# Editing a nanobody against ribosomal protein bS6

How does a binder grip a surface that mixes greasy side chains with charges of both signs? Covering nonpolar atoms is generally favorable, but a charge stripped of water needs a partner. This site, on small ribosomal subunit protein bS6 from a Bacteroidota bacterium, poses that problem across strands, helices and loops.

Target sequence: MPRLDPVNQYEVTQIWPPDLSPEEYKTYLEEFNTFLTQNGAEIVNQEVWGLRRLAYPIAKRESGYYVYTEFRSPASFLGQLRRYLQLRSYVLRELIVKLDKHAVEFNRRRQEKLRNQTPSQV

Starting nanobody (VHH): EVKLVESGGGLVQPGGSLRLSCAASGSISIIKLLGWYRQTPGKQRDLVADIDTDDYTKYGDSVKGRFTISRDNTKNTVYLQMNSLKPEDTAVYYCYGLDRLLIEYWGQGTQVTVSS

This is the structural model for those sequences.
């Protein structure tokens, strides 16, 4: 067994139903964030991409509400996270991806660039 | 620029077995989940099985214990081993891929028919 669980960086992307109330979206996001932080995960970045049209309907819906979260945690946390997401009927789809060091650095630079972006580009 | 190609479909008797293959080509590094959906006429496509890059698997309730998804050592091909086939397993089976942004990629489908 490992003596220490290495901390890795992951991203999780979720699709929720497009027809929840604004209060439901807020509550579910707060619950998810609390679950992460109470279980030793550190939220690095979170982007609510909002409503997007689906290429193929999920549960007879033609759009979905997208939530993107980058977090750091031991790999041992992932089982709990998968269970959490699978038990929530409002999570229509989810995918967890481990980020390698190049993706981590790319995302960090992108976040800095967007924060410093000038009004005109090109 | 991801292409998914299914093979292995056909006609099989009830109780028989069949193995489907899905080969991914193109910008395959963006694909983080591969799997199978099936569709009967007039219905939505239903999950059969999928596997992610961490080898975590999910199965539809009606196929648990009978079907097994596996990944090739090269990571570019996934297989669906279908055992104890029943007439209700008759459907078009689609290879399915998902990138990290949850953009979906679909194969053209392969027909599986379970009939005596």
């Amino acid at each position: 067994m490992p003596r220490l669980d290495p901390v890795n960086q992951y991203e999780v992307t979720q699709i929720w139903p497009p027809d929840l109330s604004p209060e439901e979206y807020k509550t579910y996001l707060e619950e998810f964030n609390t679950f992460l932080t109470q279980n030793g995960a550190e939220i690095v970045n979170q982007e609510v991409w909002g409503l997007r049209r689906l290429a193929y309907p999920i549960a007879k819906r033609e759009s979905g509400y997208y939530v993107y979260t980058e977090f750091r945690s031991p790999a041992s946390f992932l089982g709990q996270l998968r269970r959490y997401l699978q038990l929530r009927s409002y999570v229509l789809r989810e995918l967890i991806v481990k980020l390698d060091k190049h993706a981590v650095e790319f995302n960090r630079r992108r976040q800095e660039k967007l924060r410093n972006q000038t009004p005109s580009q090109v | 620029e991801v292409k998914l190609v299914e093979s292995g479909g056909g006609l099989v008797q009830p109780g028989g077995s069949l193995r489907l293959s899905c080969a991914a080509s193109g910008s395959i590094s963006i694909i983080k989940l591969l799997g199978w959906y099936r569709q009967t006429p007039g219905k939505q496509r239903d999950l059969v099985a999928d596997i992610d890059t961490d080898d975590y698997t999910k199965y539809g309730d009606s196929v648990k214990g009978r079907f097994t998804i596996s990944r090739d050592n090269t990571k570019n091909t996934v297989y669906l081993q279908m055992n104890s086939l029943k007439p209700e397993d008759t459907a078009v089976y689609y290879c399915y891929g998902l990138d990290r942004l949850l953009i979906e990629y679909w194969g053209q489908g392969t027909q599986v028919t379970v009939s005596s």

All structures and outcomes here are computed, so real binding may differ. Residues are numbered sequentially along each chain, without an antibody numbering scheme. Each step edits the binder and is compared with the current lead, the best design so far.

## Step 1: D52T

What happens when an aspartate in CDR2 becomes a neutral threonine?

Prediction: The edit is harmless, ranking about the same, and is not kept. Binder D52 forms a salt bridge with R82 on a target helix, whereas threonine only grazes target L95. That bridge appears dispensable here.

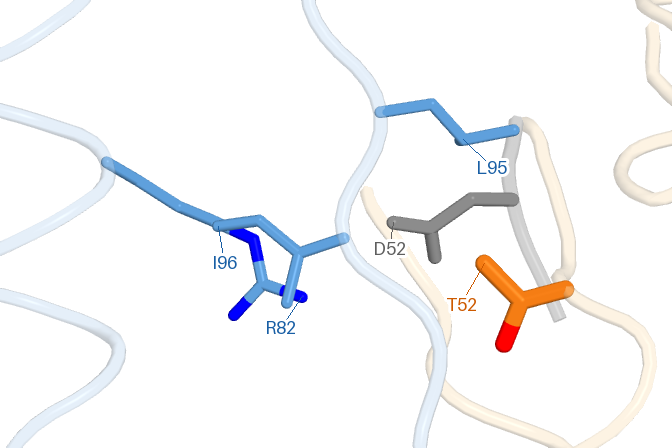
D52T near target R82, L95 and I96, with the old side chain gray, the new one orange and target residues blue. In every panel, a dashed line is a polar contact in that particular model; some don't hold up in repeat predictions, and the text doesn't count them.

## Step 2: L33A, R100Y, L102I

How does the binder respond to a smaller CDR1 residue and two CDR3 replacements?

Prediction: It ranks far worse. In the current lead, L33 rests on target L95, R100 pairs with target E11 and hydrogen-bonds to the backbone of target T13, and L102 nestles among target T13, Q14, I15, Y66 and L95. The variant cannot be placed reliably. Tyrosine cannot replace arginine's charge, but any of the edits could be responsible.

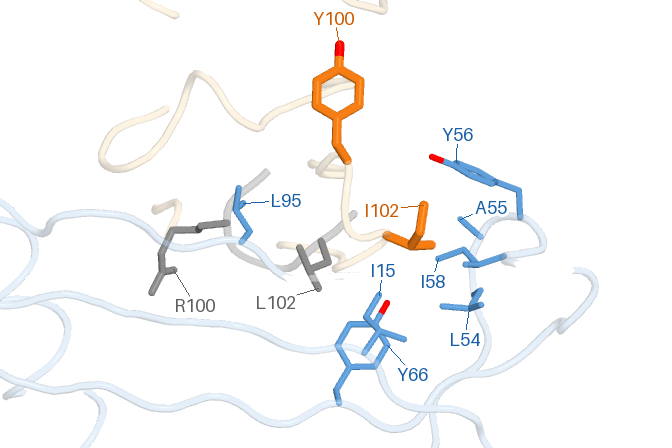
L102I and R100Y, with target residues including I15, Y66 and L95.

## Step 3: L33A, L98A, I103E

What follows from trimming two leucines and adding an acid to CDR3?

Prediction: The effect is strongly positive, and all three edits enter the current lead. Binder A33 still meets target L95, A98 gives up leucine's faint contact with target R93 and L95, and E103 makes a salt bridge with target R52 where isoleucine had no stable partner.

Elsewhere, binder Q39 gains a hydrogen bond to target Y56, binder K58 pairs with target E94, and binder L102 reaches target R93. Less bulk and a complementary charge may let the surfaces settle together, though no edit can be credited alone.

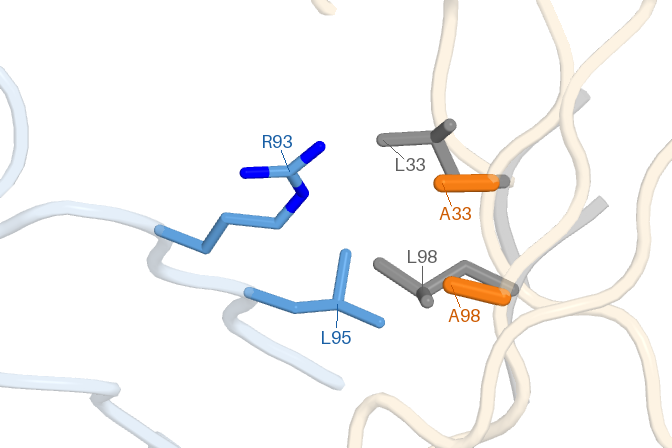
L33A and L98A beside target R93 and L95.

## Step 4: D54P, Y56R, D99G

What if CDR2 takes a proline and an arginine, and CDR3 a glycine?

Prediction: The set is very harmful. Proline loses binder D54's salt bridge with target R82. Binder Y56 lies against R82 and hydrogen-bonds to target Q86; arginine instead meets target L78 and R82, bringing positive charges together. Position 99 still skims target L95, while binder A33, R45 and R100 each lose a contact. Repulsion is one plausible cause.

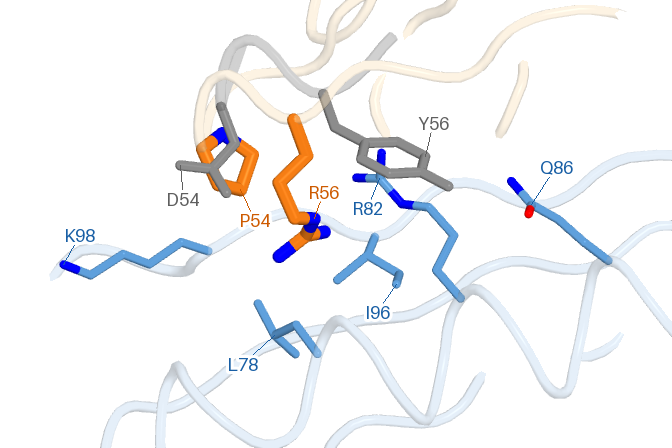
Y56R and D54P, with target residues including L78, R82 and Q86.

## Step 5: I28V, L101F

How do a shorter CDR1 side chain and an aromatic ring in CDR3 fare?

Prediction: The pair ranks better and joins the current lead. Position 28 has no lasting target contact either way. Binder F101, like leucine, lies on target W49 and Y68, and a ring may suit these aromatic neighbors better, though the edits are not separated. The gain comes despite lost hydrogen bonds from binder Y96 to target R93 and binder R100 to target Y68.

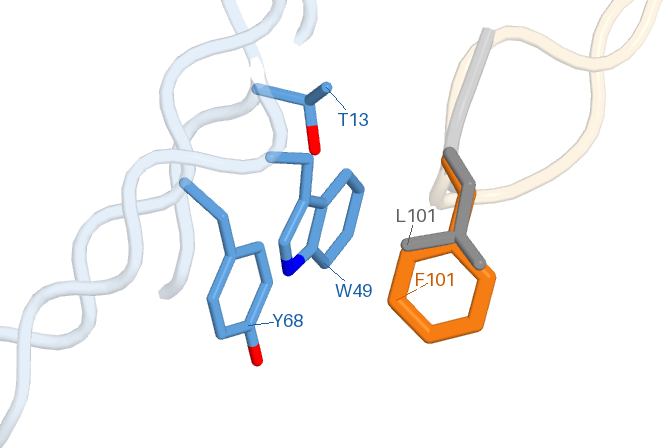
L101F beside target T13, W49 and Y68.

## Step 6: Y96E, R100L, E103S

What does redistributing charge along CDR3 do?

Prediction: Its effect is strongly negative. Beforehand, binder Y96 leans on target R93, R100 engages target E11 and T13, and E103 now only brushes target R52. Afterward, no trustworthy binding arrangement emerges. Leucine cannot form R100's salt bridge, which may contribute.

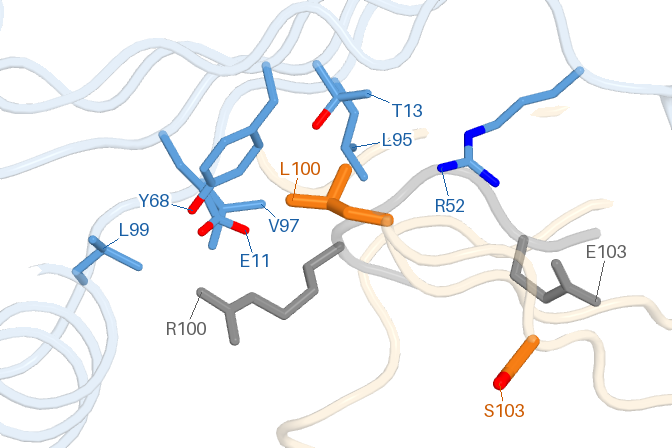
R100L and E103S, with target residues including E11, T13 and R52.

## Step 7: I30S

What comes of replacing a greasy CDR1 residue with a small polar one?

Prediction: The edit is helpful and is carried into the current lead. Neither side chain contacts the target consistently. Elsewhere, binder Y37 gains packing against target R93, and binder Q44 against target A59. Binder D54 loses its bridge to target R82, Y96 its packing on target R93, and E104 its hydrogen bond to the backbone of target A55. These exchanges do not clearly explain the gain.

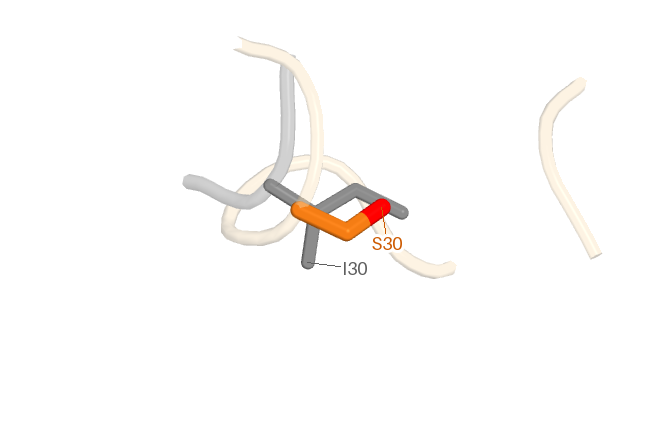
I30S, with no target residue near enough to draw.

## Step 8: D52L, D99M, L102Q

Suppose two aspartates turn nonpolar and a leucine turns polar: what then?

Prediction: The design ranks far worse, and its position on the target is uncertain. Previously, binder D52 pairs with target R82, D99 skims target L95, and L102 spans target T13, Q14, I15, R93, E94 and L95. Step 1 tolerates losing D52's bridge, so suspicion falls more on the other edits or on leucine's bulk at 52.

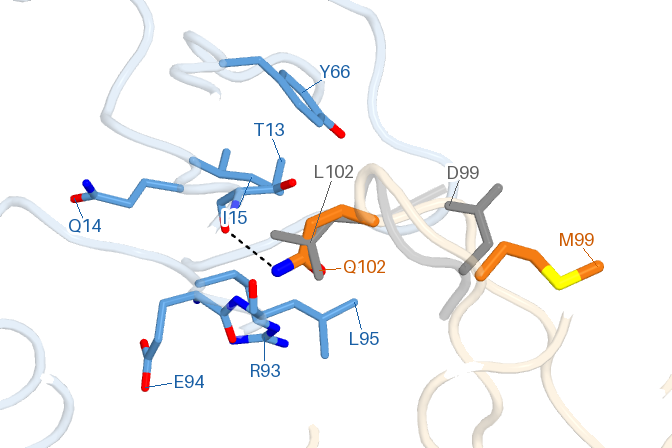
L102Q and D99M, with target residues including T13, I15 and L95.

## Step 9: Y56R, K58R, Y96A

How do two arginines in CDR2 combine with an alanine in CDR3?

Prediction: Together they are very harmful. Binder R58 preserves lysine's bridge to target E94, but R56 drops tyrosine's hydrogen bond to target Q86 and again sits close to positive target R82. Binder A96 loses tyrosine's slight contact with target R93, and A33 leaves target L95. The charge clash is suggestive, but is not tested alone.

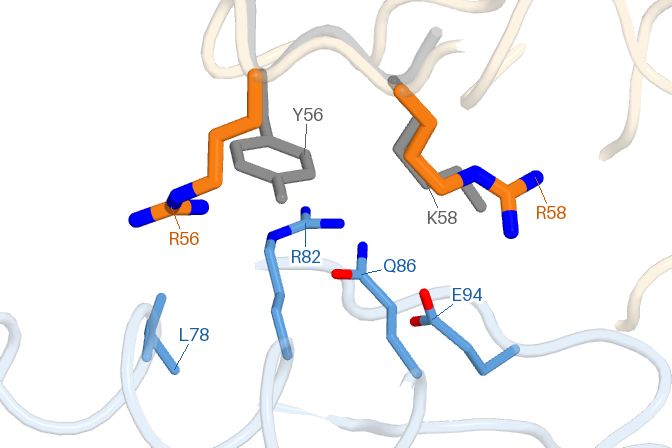
Y56R and K58R beside target L78, R82, Q86 and E94.

## Step 10: D54E

What does lengthening a CDR2 acid by one carbon do?

Prediction: The effect is neutral, so the current lead stands. Binder D54 hardly reaches target K98, while glutamate rests against it. An added contact need not improve a design.

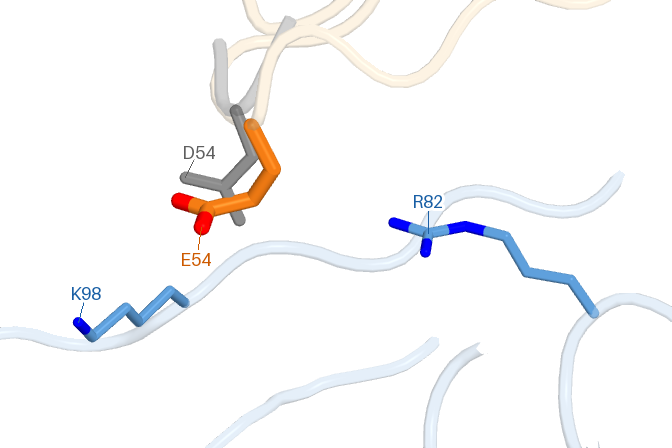
D54E near target R82 and K98.

## Step 11: Y56F

What happens when this CDR2 tyrosine loses its hydroxyl?

Prediction: The edit is harmless, with a similar rank, and is not adopted. Phenylalanine stays against target R82 but cannot hydrogen-bond to target Q86. That bond seems to add little, while the ring may be the useful part.

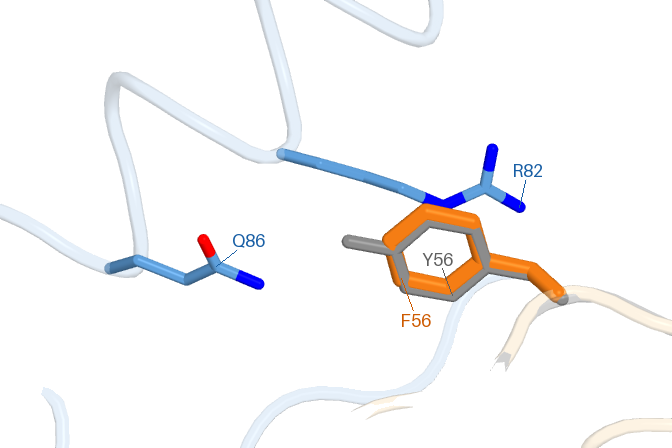
Y56F beside target R82 and Q86.

## Step 12: K32R, D99P, F101Q

What results from arginine in CDR1 with proline and glutamine in CDR3?

Prediction: The variant ranks far worse. In the current lead, K32 touches target V97, D99 grazes target L95, and F101 covers target W49 and Y68. No dependable placement is found after editing. Glutamine may suit the aromatic patch poorly, or proline may distort the loop.

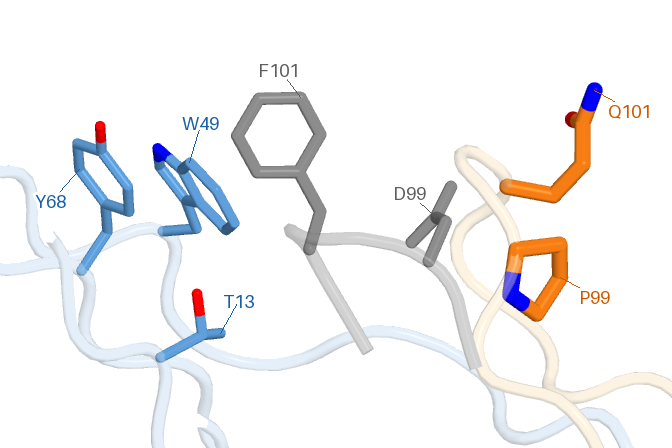
F101Q and D99P, laid onto the earlier design's pose, with target T13, W49 and Y68.

## Step 13: A33S, Y96W, L102I

How does the interface take three chemically conservative swaps?

Prediction: The effect is strongly negative. Binder S33 keeps alanine's contact with target L95, W96 loses the light touch on target R93, and I102 retains leucine's partners except target Q14. Binder R45 even gains a hydrogen bond to target Y56. Shape may matter, but these modest changes do not explain so large a drop.

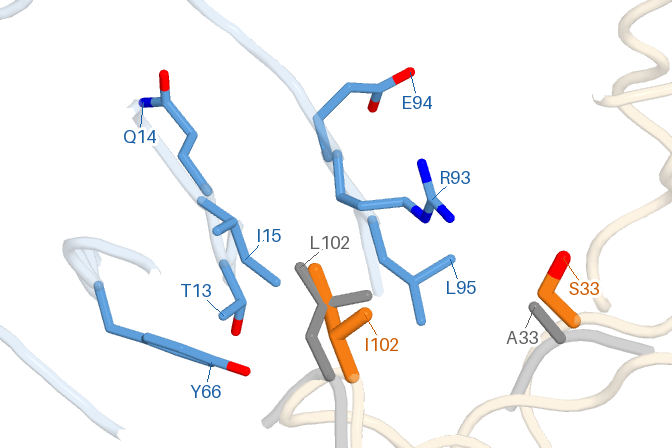
L102I and A33S, with target residues including Q14, I15 and L95.

## Step 14: R100P, L102K

What if CDR3 loses a positive charge at 100 and gains one at 102?

Prediction: The pair is very harmful, leaving no credible model of the complex. Binder R100 engages target E11, the T13 backbone and, by now, N107. Proline has neither its charge nor a backbone NH. Lysine would put a charge where binder L102 meets target I15, L95 and positive R93. Either edit could be costly.

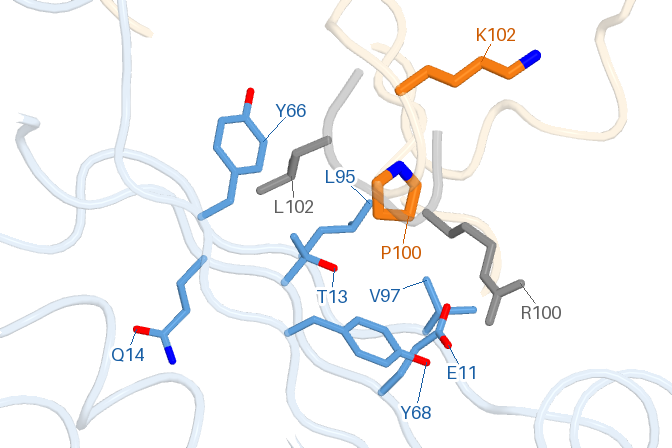
R100P and L102K, laid onto the earlier design's pose, with target residues including E11, T13 and L95.

## Step 15: Y56Q, D99W, L102H

How does removing a ring from CDR2 while introducing rings into CDR3 turn out?

Prediction: It ranks far worse. The edits replace binder Y56 at target R82 and Q86, D99 near target L95, and L102 on the target's strands. The new contacts cannot be read with confidence. Tryptophan may crowd the loop, and histidine may be too polar for leucine's site.

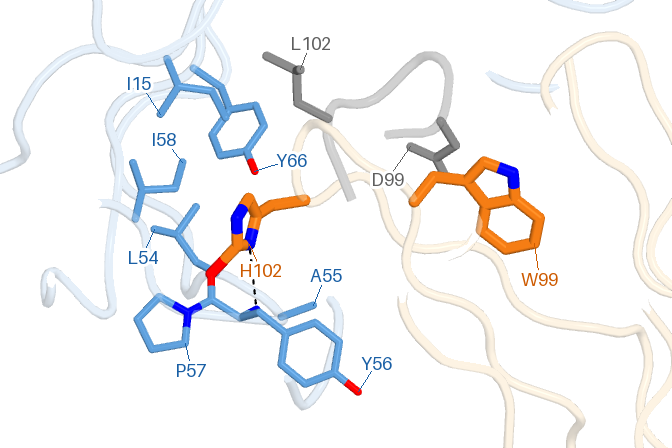
L102H and D99W, with target residues including I15, Y56 and Y66.

## Step 16: Y96D, D99F

What happens when an aromatic and an acidic residue in CDR3 trade character?

Prediction: The effect is strongly negative. Binder D96 turns a faint contact with target R93 into a salt bridge, F99 only skims target L95 as aspartate does, and R100 reaches target V97. However, binder A33 leaves target L95, Q39 loses its bond to target Y56, and R100 loses its bond to the target T13 backbone. The new bridge apparently cannot offset the wider disruption.

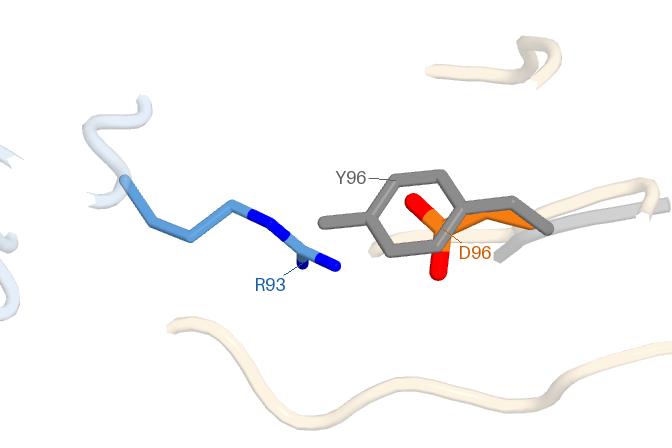
Y96D beside target R93.

## Step 17: Y96V

What does a small, branched side chain do at the base of CDR3?

Prediction: It is harmful, and the current lead stays. Valine loses tyrosine's marginal contact with target R93. Binder D54 regains its bridge to target R82, but binder Q39 loses its bond to target Y56, and binder E104 its bridge to R93. Tyrosine may support neighboring contacts, which would fit the poorer rank of every variant replacing it.

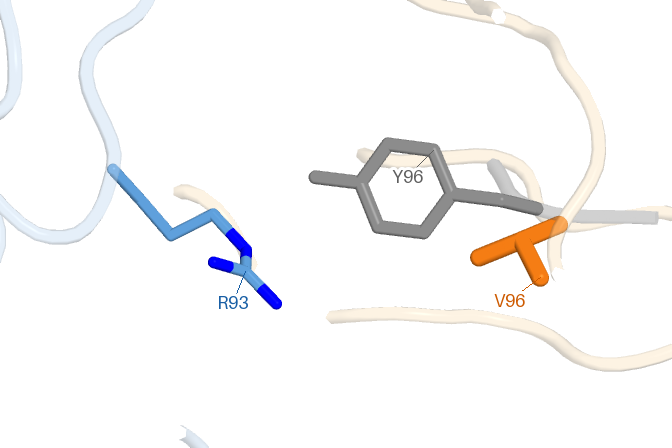
Y96V beside target R93.

## What this target wants from a binder

The best design carries I28V, I30S, L33A, L98A, L101F and I103E. It ranks far better than the start, with a confidently predicted interface.

Final sequence: EVKLVESGGGLVQPGGSLRLSCAASGSVSSIKALGWYRQTPGKQRDLVADIDTDDYTKYGDSVKGRFTISRDNTKNTVYLQMNSLKPEDTAVYYCYGADRFLEEYWGQGTQVTVSS

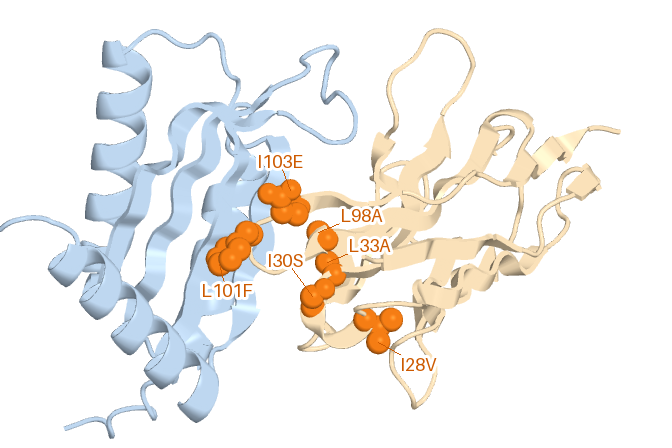
The final complex, with the target pale blue, the binder pale orange and side chains that differ from the start as orange spheres.

The predictions favor a CDR3 matched to the target's strands: arginine at 100 for target E11 and T13, a hydrophobic side chain such as phenylalanine at 101 for target W49 and Y68, and leucine at 102 against target I15 and L95. Binder Y37 and E104 hold target R93, while framework Q39, R45 and W106 meet the target's Y56 loop.

Around this center, they favor a ring at binder 56 against target R82, a positive side chain at 58 for target E94, and serine at 30. Alanines at 33 and 98 with glutamate at 103 are favored as a group. There is latitude for threonine at 52, glutamate at 54 and phenylalanine at 56.

They argue against placing a positive charge beside target R82 and against replacing binder Y96, D99, R100 or L102. Among these warnings, only the one for Y96 is backed by an edit tested alone; the others rest on combinations.